Mutating a nanobody against muconolactone delta-isomerase

The surface this nanobody covers on Pontibacter muconolactone delta-isomerase is a patch of beta strands with neighboring helices and loops, where leucines and isoleucines lie among polar and charged side chains. All structures and outcomes here come from computation, not laboratory measurement.

Target sequence: MLEYSMFERLPYRSQREALKKEGTLIARRQVNGYTILLYTLGHTFVEVWTGAEAEVVSTFKQTASAMAVLEPYADEIDIRQLISTLS

Starting nanobody: EVQLVESGGGLVQPGGSLRLSCAASGFTISRYLMSWVRQAPGKGLEWIGRIWILGITNYNPSLKSLVTISRDNSKNTLYLQMNSLRAEDTATYYCATEPLSFNQDDDEEYWGQGTTVTVSS

Computed backbone of the complex, before any changes:
């Protein structure tokens, strides 16, 4: 399993491969024409912002709580249930 | 090759219950977002609900009290339980994958052939 600090330093293509191979899609949301996909990768959360022209991988600070990460996704999924499933 | 095969449809009386199955081959259903969709005769597609990779479900609000989606990962099979069936639930029922732009560059949306449910007295 990739360490958080190693994943963040990888080139984009390597980040894609790691998410494809070892990541789990857990939630989705829409912002301003972007579809944002939320993955777990080991014990960390990773967002992929997808739009017509670009895909961007974004990570969270180690101090971010699960609730803070998940709260924006509440429209499509019960985040209390998701937190319980992940624990 | 990917294949989805629905079964369990048939004739049922109003107020009855029915469980539909969707057997998958060529991929592992627990790694994908899976959905049930139906089409009544002469009507457009109506989304019923989905099951997320971690097993959490979402439902069409108008159908939420009547349906339950589940899966059995050991059988690679998705289920749709329907209760309190009405004539308006007469439709062809499909299971499908939900495509995602990121990890599915070559993947297409896959659909089964459908199974027909007729609710009639």
């Amino acid at each position: 399993m990739l360490e958080y600090s190693m994943f963040e330093r990888l080139p984009y293509r390597s980040q894609r491969e790691a998410l494809k191979k070892e990541g789990t899609l857990i939630a989705r949301r829409q912002v301003n024409g972007y579809t944002i996909l939320l993955y777990t990768l080991g014990h960390t959360f990773v967002e992929v912002w997808t739009g017509a022209e670009a895909e961007v991988v974004s990570t969270f600070k180690q101090t971010a709580s699960a609730m803070a990460v998940l709260e924006p996704y509440a429209d499509e999924i019960d985040i209390r249930q998701l937190i319980s499933t992940l624990s | 090759e990917v294949q989805l095969v629905e079964s369990g449809g048939g004739l049922v009386q109003p107020g009855g219950s029915l469980r539909l199955s969707c057997a998958a081959s060529g991929f592992t259903i627990s790694r994908y977002l899976m959905s049930w969709v139906r089409q009544a005769p002469g009507k457009g597609l109506e989304w019923i609900g989905r099951i997320w990779i971690l097993g959490i479900t979402n439902y069409n609000p108008s159908l939420k009290s009547l349906v339950t989606i589940s899966r059995d990962n050991s059988k690679n099979t998705l289920y749709l339980q329907m209760n309190s069936l009405r004539a308006e639930d007469t439709a062809t029922y499909y299971c499908a994958t939900e495509p995602l732009s990121f990890n599915q560059d070559d993947d297409e949306e896959y659909w089964g052939q459908g199974t027909t449910v007729t609710v009639s007295s």

Numbering is sequential along each chain, not by an antibody scheme. Every mutation is in the binder, and each mutant is built on and compared with the incumbent, the best design so far.

Trp52 in CDR2 rests against target strand residues Leu25 through Arg28, as well as Glu76 and Ile77. Is p.Trp52Tyr predicted to be a tighter or a looser binder than the incumbent? Far looser. No reliable bound arrangement emerges, perhaps because tyrosine's smaller ring cannot span the surface that tryptophan covers.

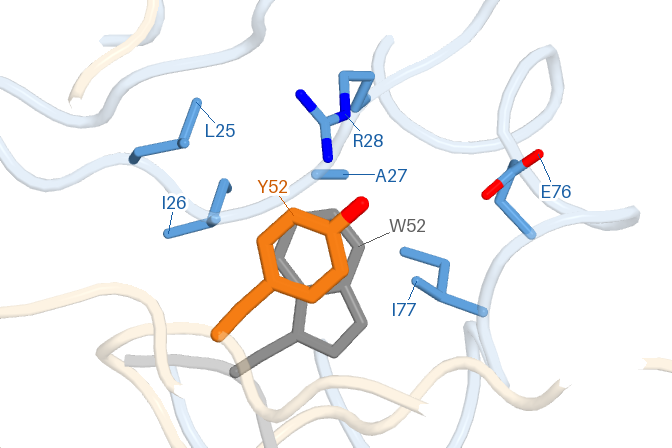
The p.Trp52Tyr site, with the old side chain gray, the new one orange, and target residues including Ile26, Arg28 and Ile77 blue. Each close-up shows one of several predicted models, with close polar atoms joined by dashes; the text counts only contacts that most of the models share.

In CDR2, Arg50 forms a salt bridge with target Glu76, whose backbone hydrogen-bonds to binder Asn58. In CDR3, Glu98 pairs with target Arg28. True or false: p.Arg50Glu/p.Asn58Gln/p.Glu98Lys would favor predicted binding. False; it strongly disfavors it. The complex becomes uncertain, plausibly because both salt bridges turn into repulsions, though no mutation is tested separately.

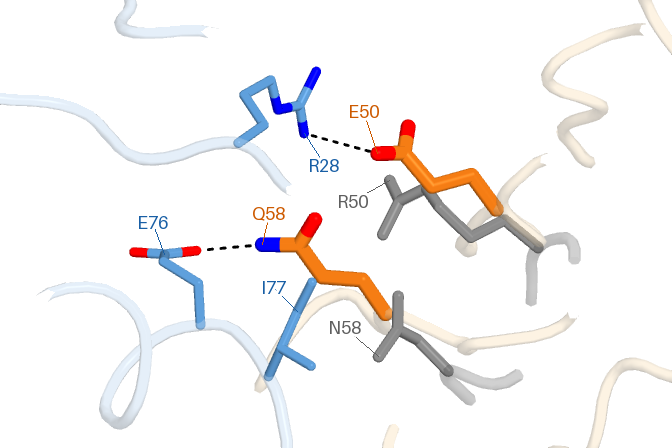
The p.Arg50Glu/p.Asn58Gln mutations beside target Arg28, Glu76 and Ile77.

Leu100 in CDR3 leans on target Leu25. Is p.Leu100Met better, worse, or the same as the incumbent for modelled binding? About the same, so leucine stays. Methionine keeps that contact and its backbone hydrogen-bonds to target Tyr39, while binder Ser101 loses its bond to target Thr50. The gain and loss may cancel.

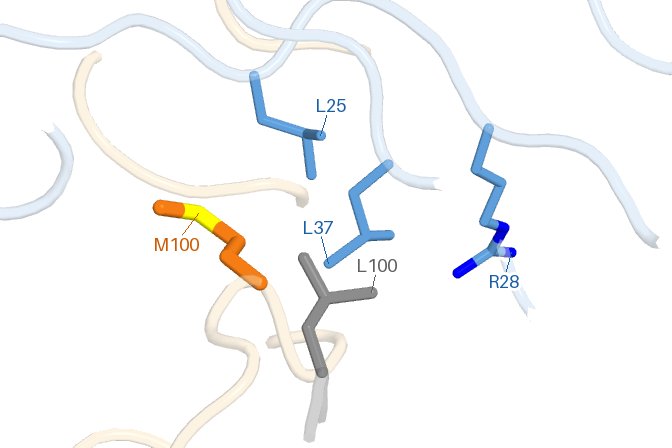
The p.Leu100Met site with target Leu25, Arg28 and Leu37.

Leu33 in CDR1 grazes target Arg28, on the strand that binder Trp52 covers. Could p.Leu33Asp/p.Trp52Val boost predicted binding? No, it likely reduces binding sharply. The nanobody has no dependable placement. Aspartate might attract the arginine, but valine probably leaves much of the strand uncovered.

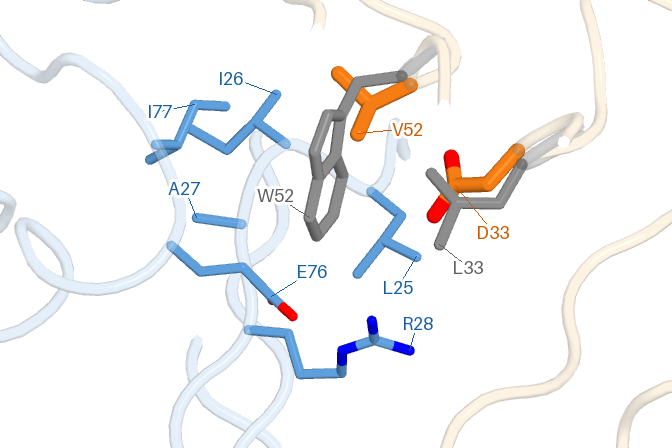
The p.Leu33Asp/p.Trp52Val mutant, overlaid on the earlier pose, near target Leu25, Arg28 and Ile77.

Phe102 in CDR3 contacts target Arg16, Leu37, Tyr39 and Val48. On a budget that covers only improvements, does p.Phe102Pro qualify? It qualifies; predicted binding goes up, and this becomes the incumbent. Proline merely brushes target Thr35, but the backbones of binder Pro99 and Leu100 now hydrogen-bond to target Arg28, and Leu100 reaches target Leu37. Proline restricts backbone rotation and may hold the loop in a shape worth more than the lost aromatic contacts.

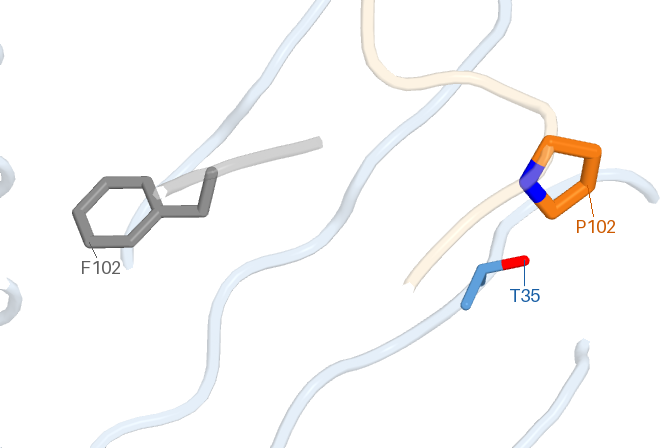
The p.Phe102Pro site near target Thr35, with the two binders superimposed.

Binder Trp52 still stretches from the target strand to Glu76 and Ile77. Is p.Trp52Ile computed to bind more tightly or more loosely? Much more loosely, with no trustworthy pose. Isoleucine is hydrophobic too, so the position seems to need a broad, flat shape as well.

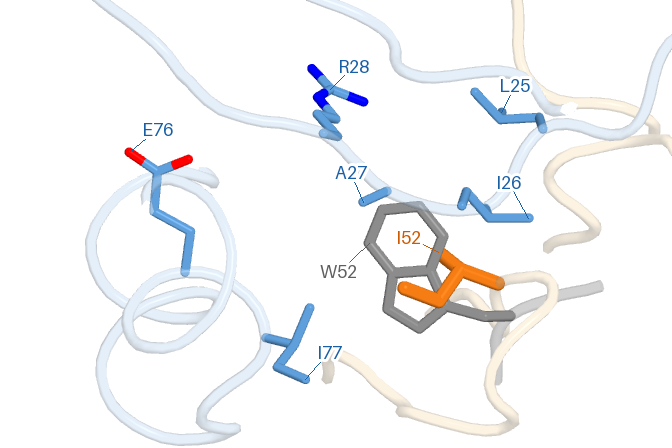
The p.Trp52Ile site facing target Leu25 through Arg28, Glu76 and Ile77.

Leu54 in CDR2 nestles among target Thr24, Ile26, Thr85 and Leu86. Binder Arg50 pairs with target Glu76, and binder Leu100 meets target Leu25 and Leu37. True or false: p.Arg50Asp/p.Leu54Tyr/p.Leu100Ile would favor modelled binding. False; it disfavors it heavily. The interface is unresolved. Tyrosine may crowd the leucine's niche, or aspartate may repel the target glutamate.

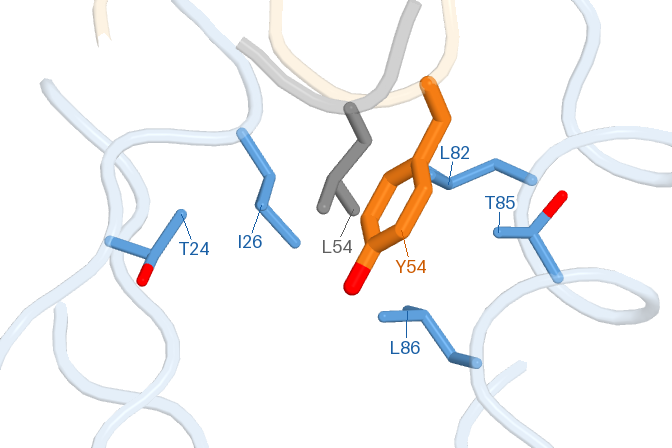
The p.Leu54Tyr mutation among target Thr24, Ile26, Leu82, Thr85 and Leu86.

Ile53 in CDR2 lies against target Thr24 and Leu25, while binder Glu98 and Pro99 both engage target Arg28. Is p.Ile53Thr/p.Glu98Tyr/p.Pro99Glu expected to bind better, worse, or the same? Far worse, and it docks unconvincingly. Losing nonpolar surface, a salt bridge or proline's stiffness could each contribute.

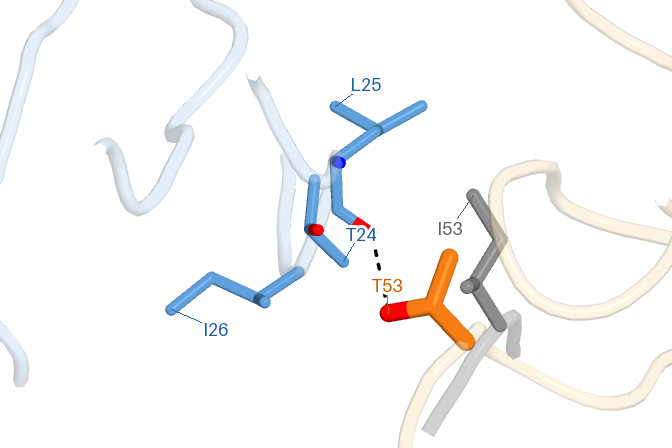
The p.Ile53Thr mutation beside target Thr24, Leu25 and Ile26.

In CDR3, Ser101 touches target Thr35 and hydrogen-bonds to target Thr50, which binder Gln104 also contacts. Could p.Ser101Thr/p.Gln104Leu boost computed binding? No, it likely reduces it. Thr101 meets target Leu37 and Thr50 without the hydrogen bond, and Leu104 only skims target Arg16 and Glu55. Binder Leu100 loses its bond to target Arg28, and binder Asn103 its bonds to the backbone of target Gly33 and Thr50, suggesting that the loop shifts.

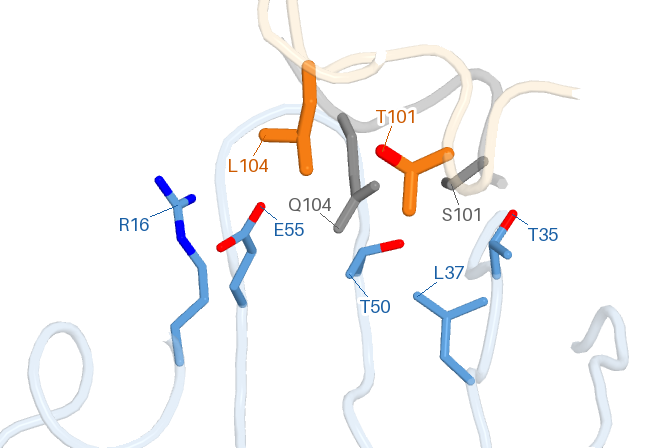
The p.Ser101Thr/p.Gln104Leu mutations with target Arg16, Thr35, Leu37, Thr50 and Glu55.

Binder Trp52 and Leu100 both contact target Leu25 and Arg28. If only gains are worth funding, does p.Trp52Tyr/p.Leu100Met qualify? It doesn't; predicted binding falls steeply, leaving no credible complex. Tyrosine is the likelier cause, since on the starting design it is harmful alone and methionine is neutral.

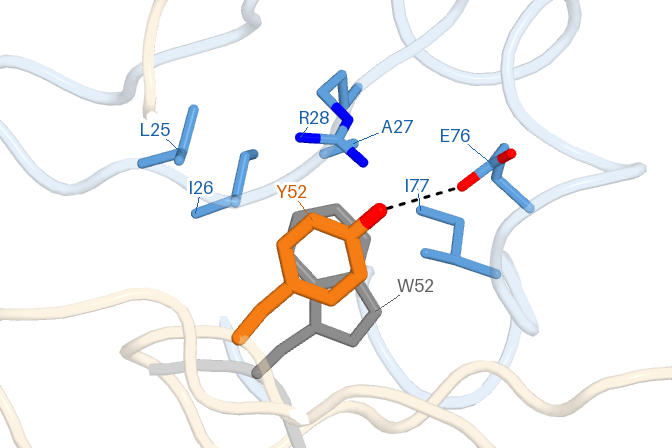
The p.Trp52Tyr mutation against target Leu25 through Arg28, Glu76 and Ile77.

Binder Trp52 covers the target strand, Asn58 bonds to the backbone of target Glu76, and Pro99 bonds to target Arg28. Is p.Trp52Asp/p.Asn58Lys/p.Pro99Val modelled as a tighter or a looser binder? Far looser. Its contacts cannot be assigned, but replacing a large ring with a small charged group against nonpolar surface is probably costly.

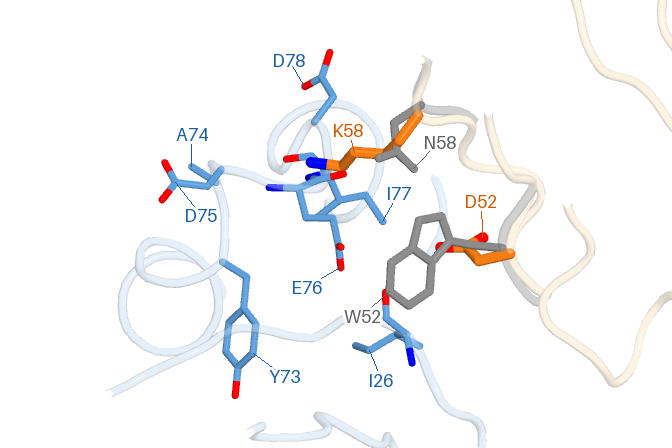
The p.Trp52Asp/p.Asn58Lys mutations, overlaid on the earlier pose, near target Ile26 and Tyr73 through Asp78.

Binder Leu33 and Arg50 sit near target Arg28, with Arg50 bridging to target Glu76, and binder Ile53 touches target Thr24 and Leu25. True or false: p.Leu33Val/p.Arg50Tyr/p.Ile53Thr would favor predicted binding. False; it greatly disfavors it. No clear binding mode remains to explain why, but keeping binder Trp52 is evidently not enough.

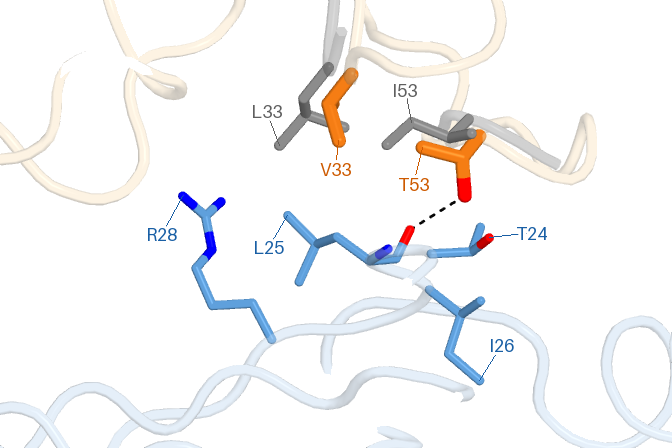
The p.Leu33Val/p.Ile53Thr mutations with target Thr24, Leu25, Ile26 and Arg28.

Binder Trp52, Glu98 and Leu100 converge on target Arg28. Is p.Trp52Arg/p.Glu98Tyr/p.Leu100Ile better, worse, or the same for computed binding? Much worse, with the placement left in doubt. Adding a positive charge beside the target arginine while removing its acidic partner plausibly compounds the loss of tryptophan.

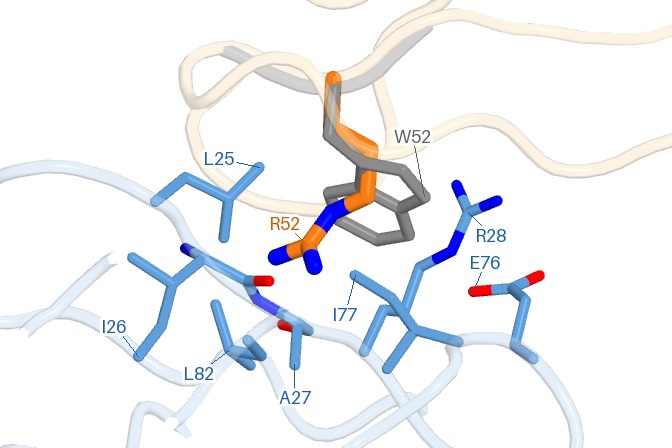
The p.Trp52Arg mutation, overlaid on the earlier pose, near target Ile26, Arg28, Ile77 and Leu82.

Binder Trp52 and Leu100 share target Leu25, and binder Asn58 bonds to target Glu76. Could p.Trp52Leu/p.Asn58Ile/p.Leu100Gln boost modelled binding? No, it likely reduces it severely. No settled pose appears. Leucine offers less surface than tryptophan and isoleucine's side chain cannot hydrogen-bond, either of which may matter.

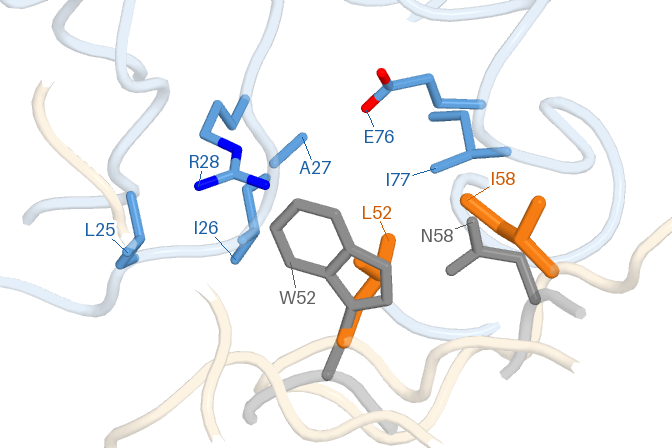
The p.Trp52Leu/p.Asn58Ile mutations beside target Leu25, Arg28, Glu76 and Ile77.

Binder Trp52 touches the same strand, Glu76 and Ile77 of the target as at the start. With Pro102 now in the binder, does p.Trp52Tyr alone earn a place in an improvements-only budget? It doesn't; expected binding drops a long way. The complex is again uncertain, so the altered CDR3 apparently cannot compensate for the smaller ring.

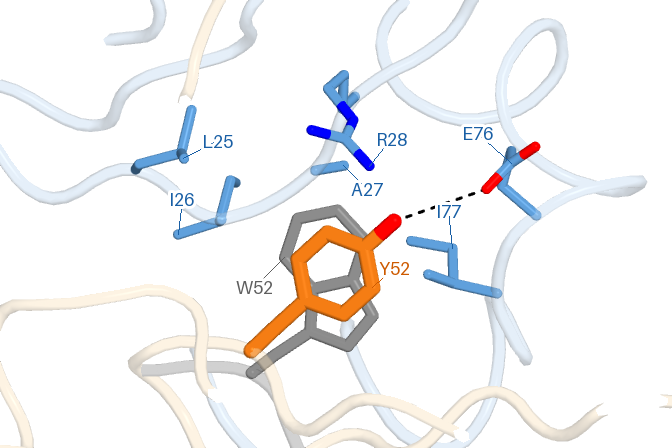
The p.Trp52Tyr site with target Ile26, Ala27, Arg28 and Ile77.

Arg31 in CDR1 has no lasting target contact, while binder Leu100 touches target Leu25 and Leu37 and bonds through its backbone to target Arg28. Is p.Arg31Glu/p.Leu100Glu predicted to be tighter or looser? Tighter, and both mutations carry forward. Glu100 keeps those contacts and adds a hydrogen bond to target Tyr39. Binder Ser101 settles against target Leu37 and Thr50, and Pro102 against target Thr35, although target Glu76 loses its salt bridge to binder Arg50 and its contact with Trp52. Glutamate's nonpolar stem and polar tip may suit this mixed surface, but a longer-range effect of Glu31 cannot be excluded.

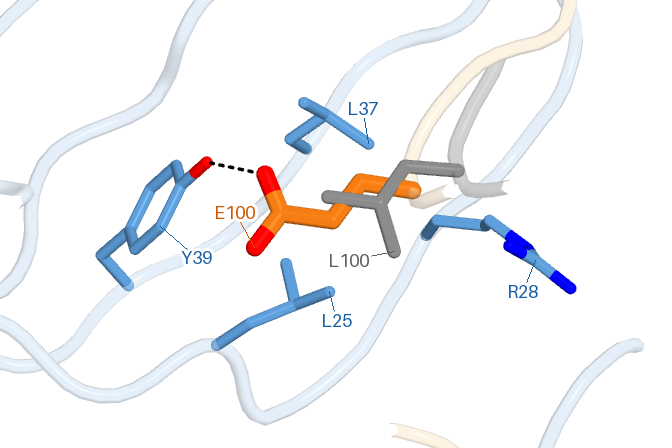
The p.Leu100Glu mutation among target Leu25, Arg28, Leu37 and Tyr39.

Binder Asn58 now only grazes target Glu76 and Ile77. In CDR3, Asn103 bonds to the backbone of target Gly33 and Thr50, and Gln104 touches target Thr50 and bonds to target Glu55. True or false: p.Asn58Thr/p.Asn103Asp/p.Gln104Leu would favor computed binding. True, and this becomes the incumbent. Thr58 hydrogen-bonds to the backbone of target Glu76. Asp103 rests on target Thr50 and Gly51, and Leu104 on Thr50, both without the former hydrogen bonds. Binder Trp52 loses target Leu25, but binder Asp106 gains a salt bridge to target Lys20. The new polar links may outweigh the losses, though no single mutation can be credited.

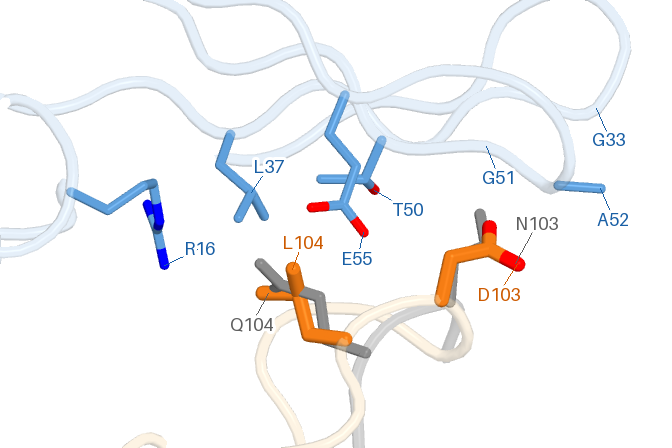
The p.Asn103Asp/p.Gln104Leu mutations near target Gly33, Thr50, Gly51 and Glu55.

Binder Ile53 lightly touches target Thr24 and Leu25, Thr58 bonds to target Glu76, and Ser101 bonds to target Thr50. Is p.Ile53Ala/p.Thr58Ser/p.Ser101Thr predicted to bind better, worse, or the same? Far worse. Ala53 and Ser58 preserve their predecessors' contacts, but Thr101 lacks the hydrogen bond. Binder Leu33 also parts from target Leu25, and Asp103 from target Thr50 and Gly51. Both mutants carrying Thr101 lose that bond and fare worse, so its extra methyl group is a suspect, though never tested alone.

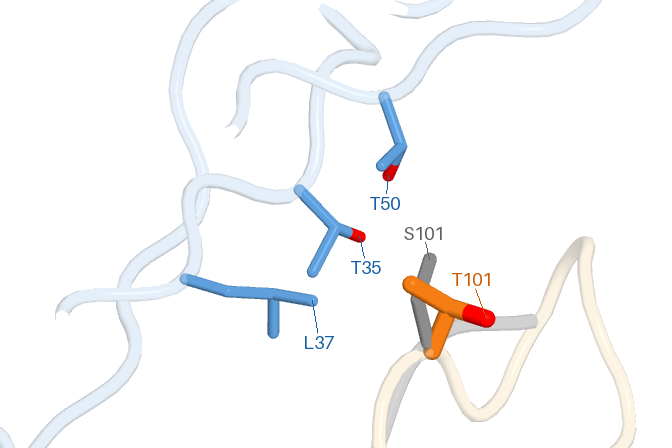
The p.Ser101Thr mutation beside target Thr35, Leu37 and Thr50.

The best design overall carries p.Arg31Glu/p.Asn58Thr/p.Leu100Glu/p.Phe102Pro/p.Asn103Asp/p.Gln104Leu. It has a confidently modelled interface and is predicted to bind far better than the start.

Final nanobody: EVQLVESGGGLVQPGGSLRLSCAASGFTISEYLMSWVRQAPGKGLEWIGRIWILGITTYNPSLKSLVTISRDNSKNTLYLQMNSLRAEDTATYYCATEPESPDLDDDEEYWGQGTTVTVSS

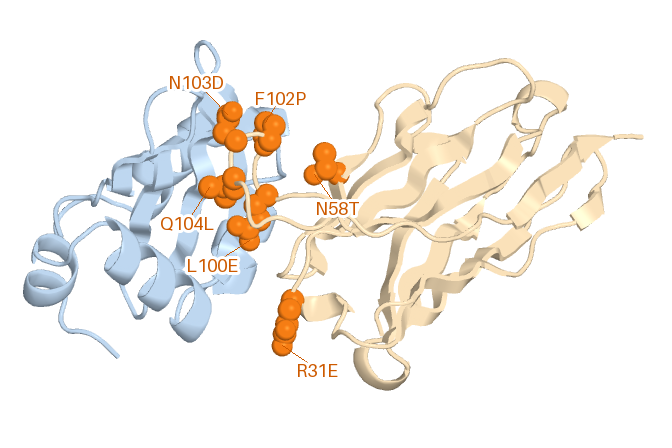
The whole final complex, with the target pale blue, the binder pale orange, and side chains that differ from the start as orange spheres.

Against this target, the predictions favor a hydrophobic CDR2 centered on Trp52, which covers target Ile26, Ala27, Arg28 and Ile77. Binder Leu54 and Ile56 extend that patch onto the target helix bearing Leu82 and Leu86, and a small polar residue, Thr58, bonds to the target backbone.

In CDR3, the favored design holds target Arg28 with acidic Glu98 and the backbone of Pro99 and Glu100. It has a polar tip at position 100 for target Tyr39, a small hydroxyl at 101 for target Thr50, and an acid at 106 for target Lys20. Proline at 102 is the one improvement shown in isolation.

The predictions argue most clearly against replacing binder Trp52, even with tyrosine. Changes at binder Arg50, Ile53 or Glu98, and threonine at 101, also look best avoided, although that evidence comes only from combined mutations.